Student: The target is the ECF-subfamily sigma-24 subunit of RNA polymerase.

Target sequence: MADINRVRLHGQLVENYDGLIKKLTRKLGSVDSAHEALHETFLRLDRVTDAAPVRSPADFIFRTAINVAKDRQKAENYRVSRAEIDSLLDVCDEGPDPARIVEARSEIEAFARALSELPPRPREVLRSIAVDGQSAVEVAARLGVSVRTVESDFKLALCHCADCLHHALIPRAGGPRPRS

Starting minibinder: MSKKEEIEKEIEYLEILENIIKNIRKYLEKYGEDKKLKKILEIFERGVKNVKIIIAKDKLELLKEE

Structure prediction before any mutation:
């Protein structure tokens, strides 16, 4: 009936509920969405097996809750309304031109590549803060480094990603510019 | 890859960019001006505008397919 991982994960979720709500609210922007995500996470933990050990129950629960929230948002993202489309187009300046569209699509691929090029620790820091919504303090505690180290790694990761995005927006590098 | 999957990927990217921007602004607010981070912020802000354009285009195409 009860599995070791399932019992352990349910216990960790209950014990850390307030902390998880705080982190999820920061990521999701809504305390109600955080509660909904954690309640569904609790239900999904019933299906966890002992096939593989869970090294960090708190991280596993948090990542599961983020995935739950993403799944719920995916259902909303498929709802297409003309008002929503018009709003997106108005915010992004009038009417996309073909060059802007090509630029935008290549940018997503460049960002994904930039992430894969990062050393392991800066990549994990960027993912933890930008994707998972963790604070620098939380990441520092988990990785066993100082908050200053996490902030330095985050800045390094951002610099690399921004450089890759900038170069993706320049179709070809020109030679040195002549002196005027 | 399906149009729905493309839209999911684009929205995920938008959310990542918005989180990055939020954290850069928080850092600048806390530690003051940093020319490099301000330039990086502009690059990510441009990325937000760009991805919103393709989300709108892909949702329009999804609507026409229905």
């Amino acid at each position: 009936m009860a599995d070791i991982n399932r019992v352990r994960l349910h216990g960790q979720l209950v014990e850390n509920y307030d902390g998880l709500i705080k982190k999820l609210t920061r990521k999701l922007g809504s305390v109600d969405s955080a509660h909904e995500a954690l309640h569904e996470t609790f239900l999904r933990l019933d299906r966890v097996t002992d096939a593989a050990p869970v090294r960090s129950p708190a991280d596993f629960i948090f990542r599961t809750a983020i995935n739950v929230a993403k799944d719920r948002q995916k259902a909303e993202n498929y709802r297409v309304s003309r008002a929503e489309i018009d709003s997106l187009l108005d915010v992004c300046d009038e009417g996309p031109d073909p060059a802007r569209i090509v630029e935008a699509r290549s940018e997503i691929e460049a960002f994904a590549r930039a992430l894969s090029e990062l050393p392991p620790r800066p990549r994990e820091v960027l993912r933890s803060i930008a994707v998972d919504g963790q604070s620098a303090v939380e990441v520092a505690a988990r990785l066993g480094v100082s908050v200053r180290t996490v902030e330095s790694d985050f800045k390094l990761a951002l610099c690399h990603c921004a450089d890759c995005l900038h170069h993706a927006l320049i179709p070809r590098a020109g030679g040195p510019r002549p002196r005027s | 890859m399906s149009k729905k999957e493309e839209i999911e990927k684009e929205i995920e990217y938008l959310e990542i960019l918005e989180n990055i921007i939020k954290n850069i602004r928080k850092y600048l607010e806390k530690y003051g001006e940093d020319k490099k981070l301000k330039k990086i912020l502009e690059i990510f802000e441009r990325g937000v505008k760009n991805v919103k354009i393709i989300i709108a285009k892909d949702k329009l195409e999804l609507l026409k397919e229905e």

All structures and binding outcomes here are computed, not measured.

What is the binder mutation K59→R likely to do to binding?

Tutor: Likely diminish it. In helix 2, K59 rests against target V80 and I85 and forms a salt bridge with E84. Arginine keeps only the I85 contact, suggesting that charge alone doesn't reproduce lysine's fit.

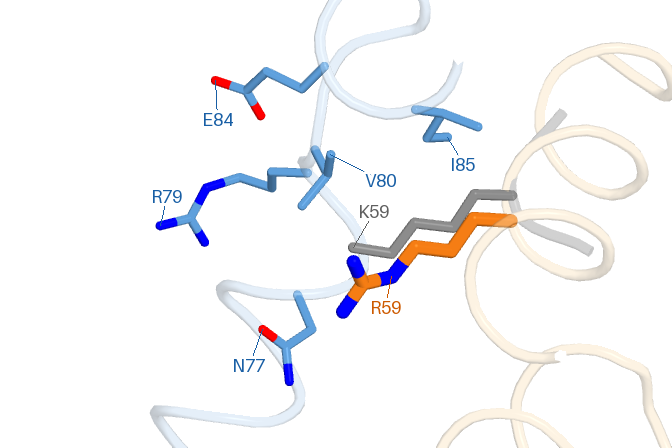
K59→R near target V80, E84 and I85, with the old side chain gray, the new one orange and target residues blue. Dashes in these pictures mark polar contacts in a single prediction; the text counts only contacts that most of the models share.

Student: Will the target be bound less tightly after K4→F/E10→Q/D58→Y/L63→F?

Tutor: Yes, far less tightly, by prediction. Binder E10 and D58 both pair with target R105, and their neutral replacements leave only a hydrogen bond from Y58. Position 4 also loses target Y78, while 63 trades target V80 and I85 for R82. The lost salt bridges may matter, but no mutation is isolated.

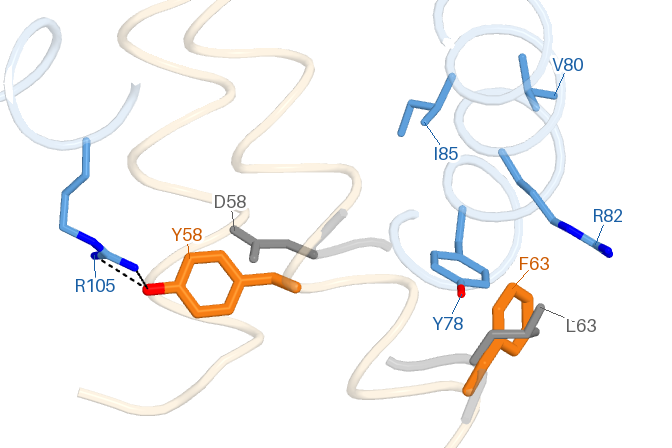
L63→F/D58→Y with target V80, R82, I85 and R105.

Student: Is L37→M an upgrade over the starting design?

Tutor: Yes, a predicted upgrade, and it becomes the current lead. Both side chains lie against target K155 from helix 2, and binder Y13 gains contact with target E107. Flexible methionine may settle better, though the contacts don't clearly explain the gain.

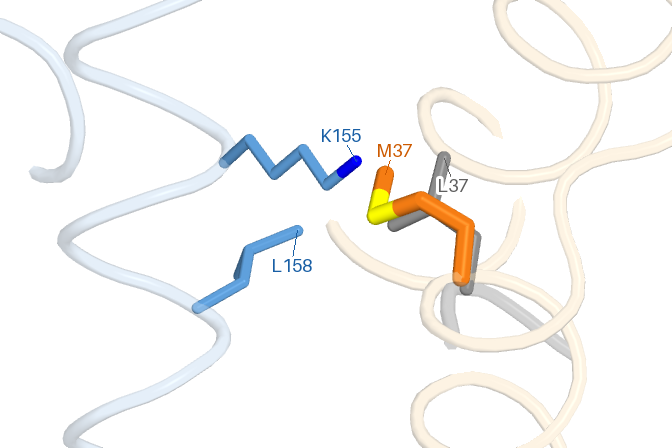
L37→M beside target K155 and L158.

Student: What is E8→Y/E15→V/I16→F/I40→K likely to do?

Tutor: Greatly diminish predicted binding. In helix 1, F16 additionally reaches target L115 and L126. In helix 2, K40 pairs with target D163 but gives up L158. Binder I20, N23 and Y31 lose packing too, so the new contacts may come at the expense of the surrounding fit.

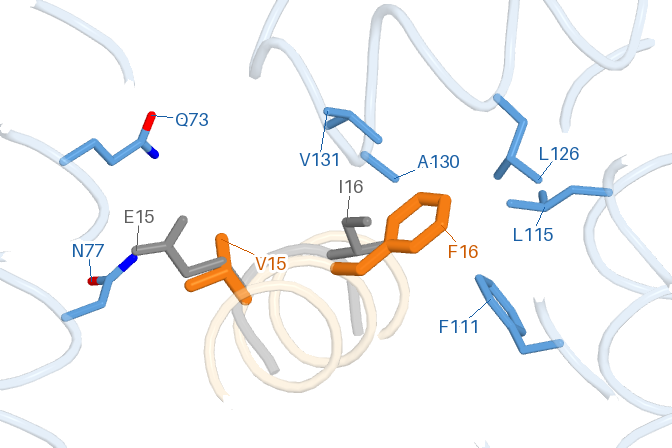
I16→F/E15→V with target F111, L115, L126, A130 and V131.

Student: Will binding be looser after Y31→D/I43→L?

Tutor: No, it's modelled as about equally tight, so the current lead stays. Aspartate drops Y31's hydrogen bonds to target R148 and E151, while L43 preserves the nonpolar contact with target A162 and L165. Those hydrogen bonds appear dispensable.

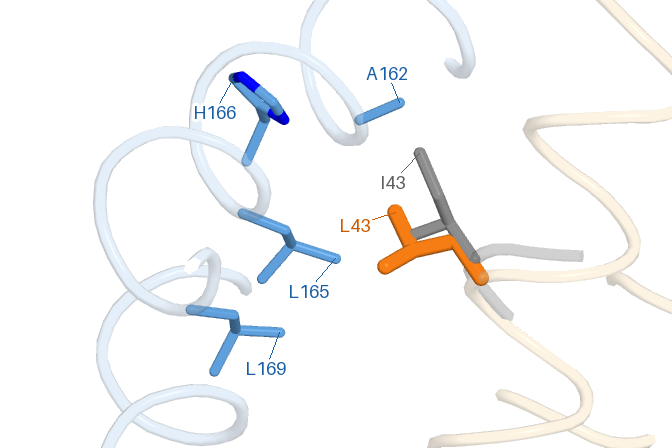
I43→L facing target A162, L165, H166 and L169.

Student: Is Y27→A/K30→R/D34→E/K57→R an upgrade?

Tutor: No, a predicted downgrade. Loop residue E34 keeps the salt bridge to target K155, but R30 loses the one to target E151. A27 has no stable partner, and R57 only grazes target I101. Even swaps that conserve charge can shed contacts.

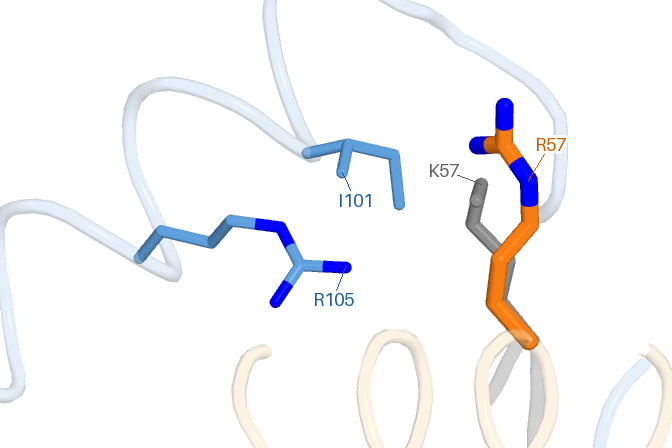
K57→R beside target I101 and R105.

Student: What should M37→E do to binding?

Tutor: It's expected to diminish it sharply, even though glutamate forms a salt bridge with target K155. Binder K30 meanwhile loses its bridge to target E151. Since leucine and methionine both fare better, stripping water from a charge here may cost more than the pairing repays.

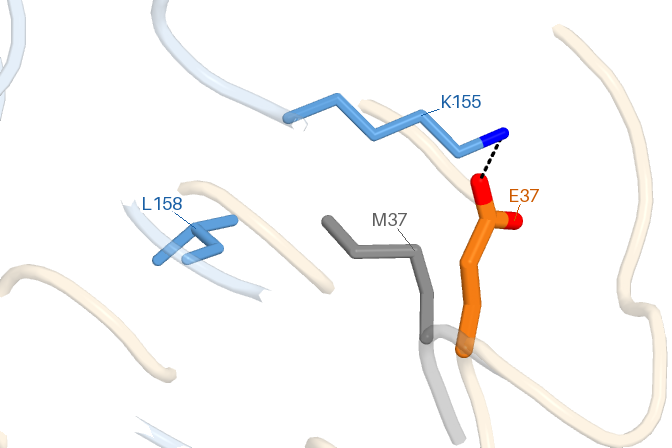
M37→E next to target K155 and L158.

Student: Will the target be held less tightly after E8→Y/K49→Y?

Tutor: No, about equally tightly in the model. Y8 leaves target K74, while Y49 settles against target R100. The loss and gain may offset each other, and neither mutation is kept.

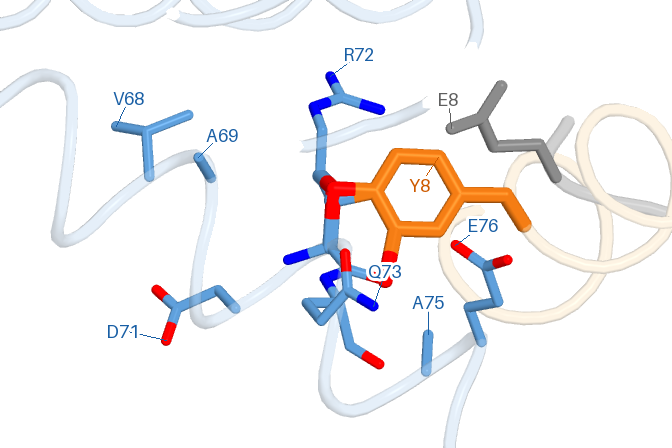
E8→Y near target R72, Q73 and A75.

Student: Does I43→W improve on the current lead?

Tutor: No, it's a predicted sideways move. The large ring in helix 2 keeps target L165 and reaches H166 and L169, but leaves A162. This position seems to tolerate different hydrophobic shapes without rewarding bulk.

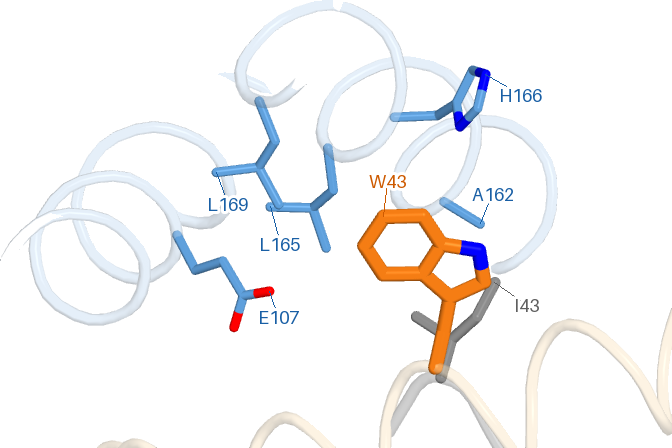
I43→W with target A162, L165, H166 and L169.

Student: What is L63→R likely to do to binding?

Tutor: Likely almost nothing. Near the end of helix 2, arginine gives up target V80 and sits near the like-charged R82. Both changes look unfavorable, so this end probably contributes little.

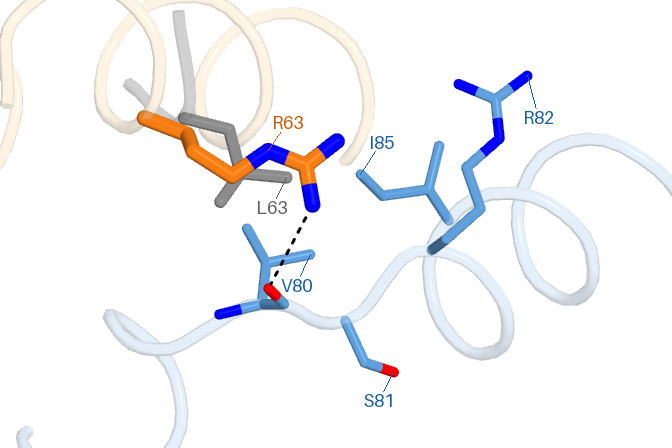
L63→R near target V80, R82 and I85.

Student: Will binding be weaker after N23→W/I54→L?

Tutor: No, it's predicted to be tighter, and both join the current lead. In helix 1, N23 touches target I129 and F154, whereas tryptophan spreads across E151, F154, K155 and L158. L54 keeps target A104 and shifts from I101 to R105. The broad ring plausibly buries more nonpolar surface, but the credit can't be divided.

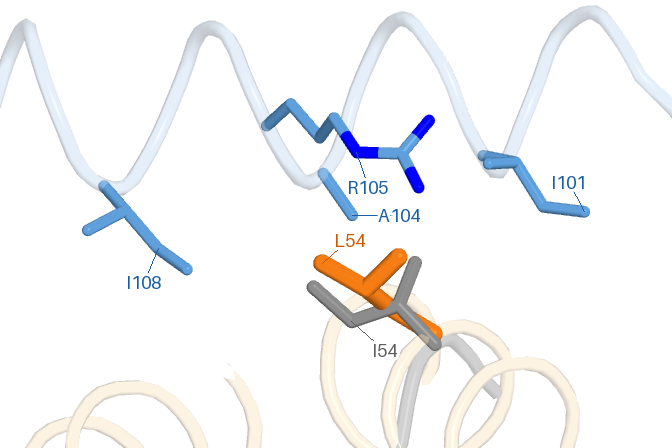
I54→L among target I101, A104, R105 and I108.

Student: Is K9→Y/E12→A/G47→A/L60→R an upgrade?

Tutor: Yes, a computed upgrade, and all four carry forward. Y9 leans on target I108, where lysine had no lasting contact. A47 brushes target E107 and L165, A12 has no partner, and R60 leaves target I85 to skim G95 and P96. The new packing may help, as may replacing glycine with helix-favoring alanine.

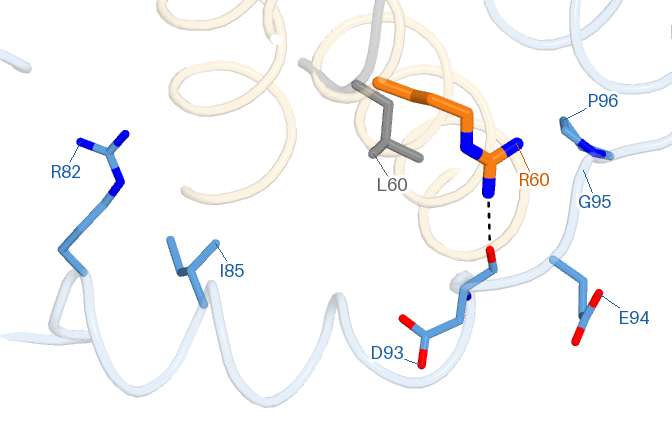
L60→R with target I85, G95 and P96.

Student: What is the likely effect of E8→N/Y9→V?

Tutor: Little change in predicted binding. N8 loses faint contacts with target K70 and K74, and the smaller V9 only grazes target I108. That argues against the tyrosine ring alone explaining the previous step.

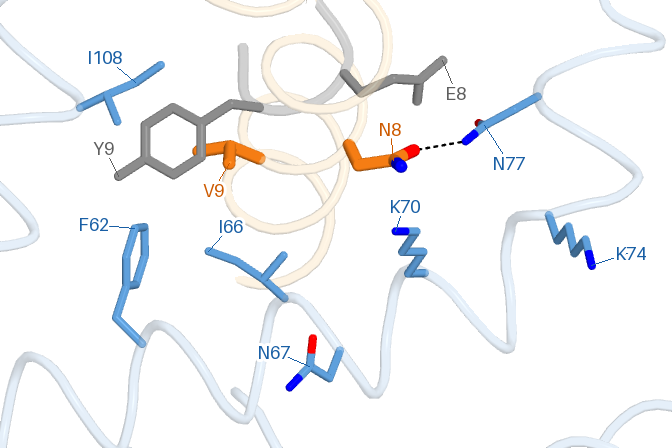
Y9→V/E8→N with target K70, K74 and I108.

Student: Will the target be bound less tightly after I11→E/F44→Y?

Tutor: No, computed binding is about equal, so neither is adopted. Position 11 has no stable contact either way. Y44 retains packing against target L158, A162 and L165, loses C161, and hydrogen bonds to the backbone at L158 and A162. Those bonds may merely repay the cost of burying a hydroxyl.

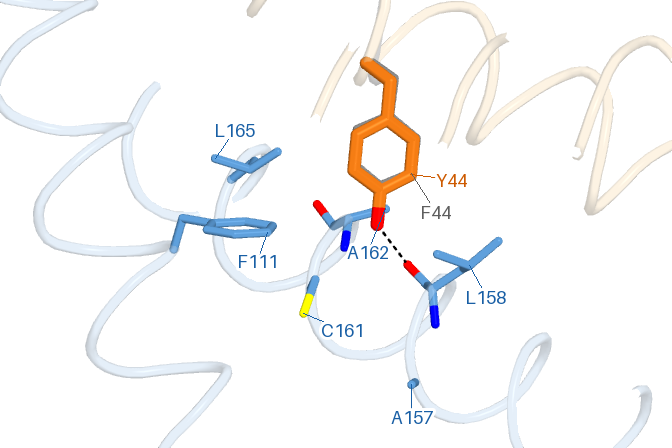
F44→Y among target L158, C161, A162 and L165.

Student: Is E10→I/I55→V an upgrade over the current lead?

Tutor: No, a large predicted downgrade. I10 presses more closely on target I108, and position 55 still has no partner. However, the binder shifts, and its R46 and N50 lose their polar links to target E103. A local gain may be disturbing the wider fit.

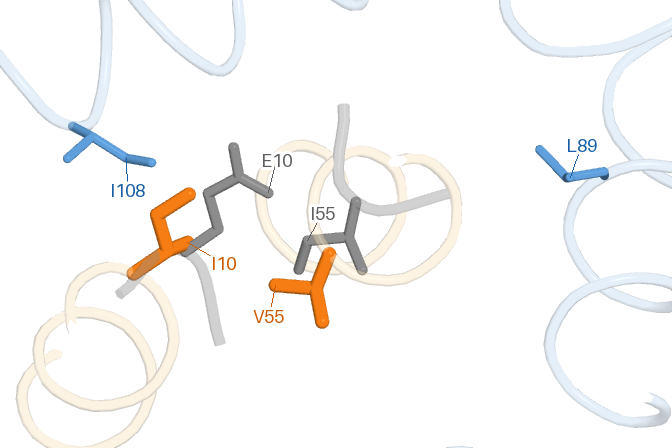
E10→I/I55→V with target L89 and I108.

Student: What is E5→Q/L17→M/L54→R/K57→R likely to do?

Tutor: The prediction is diminished binding. Position 5 stays unengaged and M17 gains packing against target F111, but the binder moves, and neither arginine holds the target's I101, A104 and R105 patch. A positive charge probably suits this spot poorly compared with leucine, given its nonpolar surface and nearby arginine.

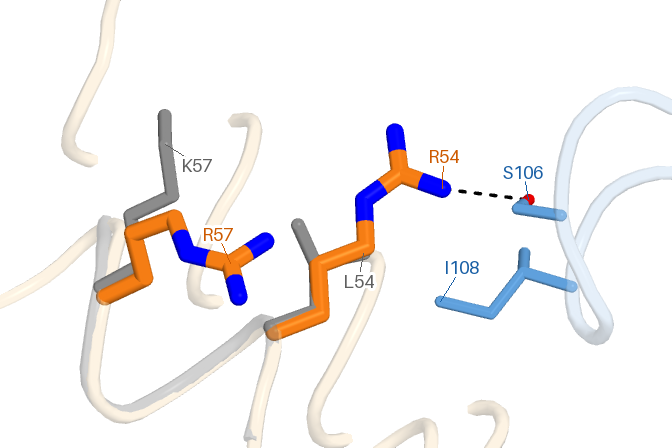
L54→R/K57→R near target S106 and I108, with the old binder overlaid on the new pose.

Student: Will binding loosen after K22→I?

Tutor: No, it's expected to stay about as tight. In helix 1, isoleucine meets target Y78, where lysine had no regular partner, while binder L54 loses target I101. The added hydrophobic contact brings no apparent net benefit.

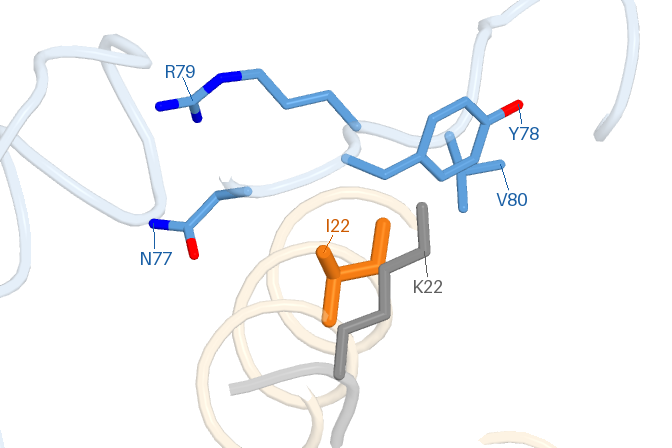
K22→I beside target N77, Y78 and V80.

Student: Is A47→K/K52→M an upgrade?

Tutor: No, a modelled downgrade. K47 pairs with target E107 and lies against L165 and L169, while M52 leaves target L88 for Y17 and F42. The binder repositions, breaking contacts made by its I43, N50 and L54. Lysine may be too long for a site that accepts glycine or alanine, though M52 could also be responsible.

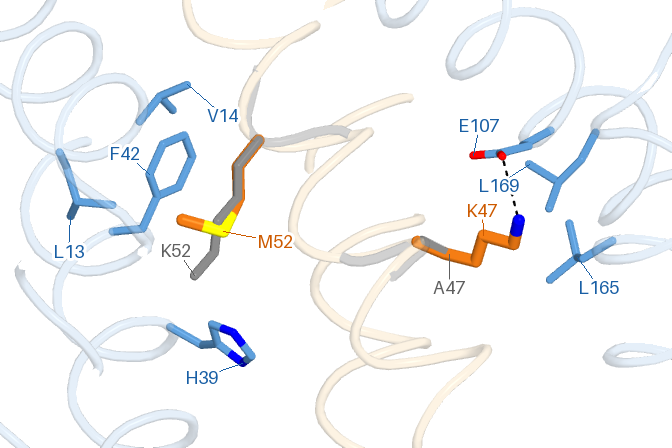
K52→M/A47→K with target F42, E107, L165 and L169, the old binder overlaid on the new pose.

Student: Which design comes out best?

Tutor: The one carrying K9→Y/E12→A/N23→W/L37→M/G47→A/I54→L/L60→R. It's predicted to bind far better than the start, with a confidently modelled interface.

Final sequence: MSKKEEIEYEIAYLEILENIIKWIRKYLEKYGEDKKMKKILEIFERAVKNVKILIAKDKRELLKEE

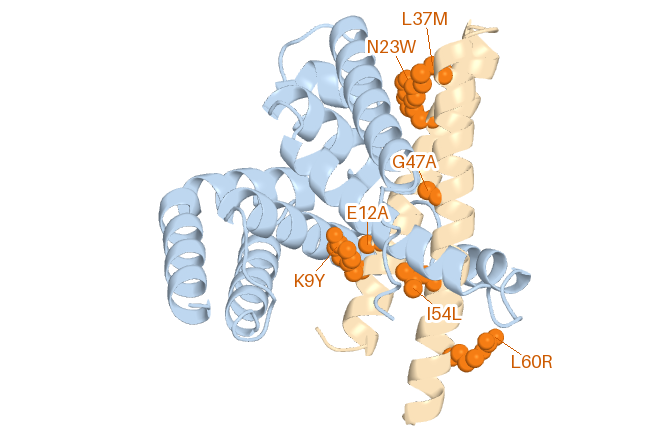
The final complex, with the target pale blue, the binder pale orange and side chains that differ from the start as orange spheres.

Student: What does this target want from a binder?

Tutor: The predictions favor a hydrophobic face across both helices. In helix 1, Y13, I16 and I20 cover target F111, and a broad aromatic at 23 covers target F154, K155 and L158. In helix 2, methionine at 37 meets target K155, nonpolar 40, 43 and 44 surround target A162, and leucine at 54 fits by target I101 and A104. Alongside them, binder R46 and N50 supply polar links to target E103, and position 47 seems best kept small.

They disfavor glutamate at 37 and arginine at 59. Less certainly, because these mutations come in groups, they argue against positive charges at 40, 47 and 54, replacing E10, and arginine at 57.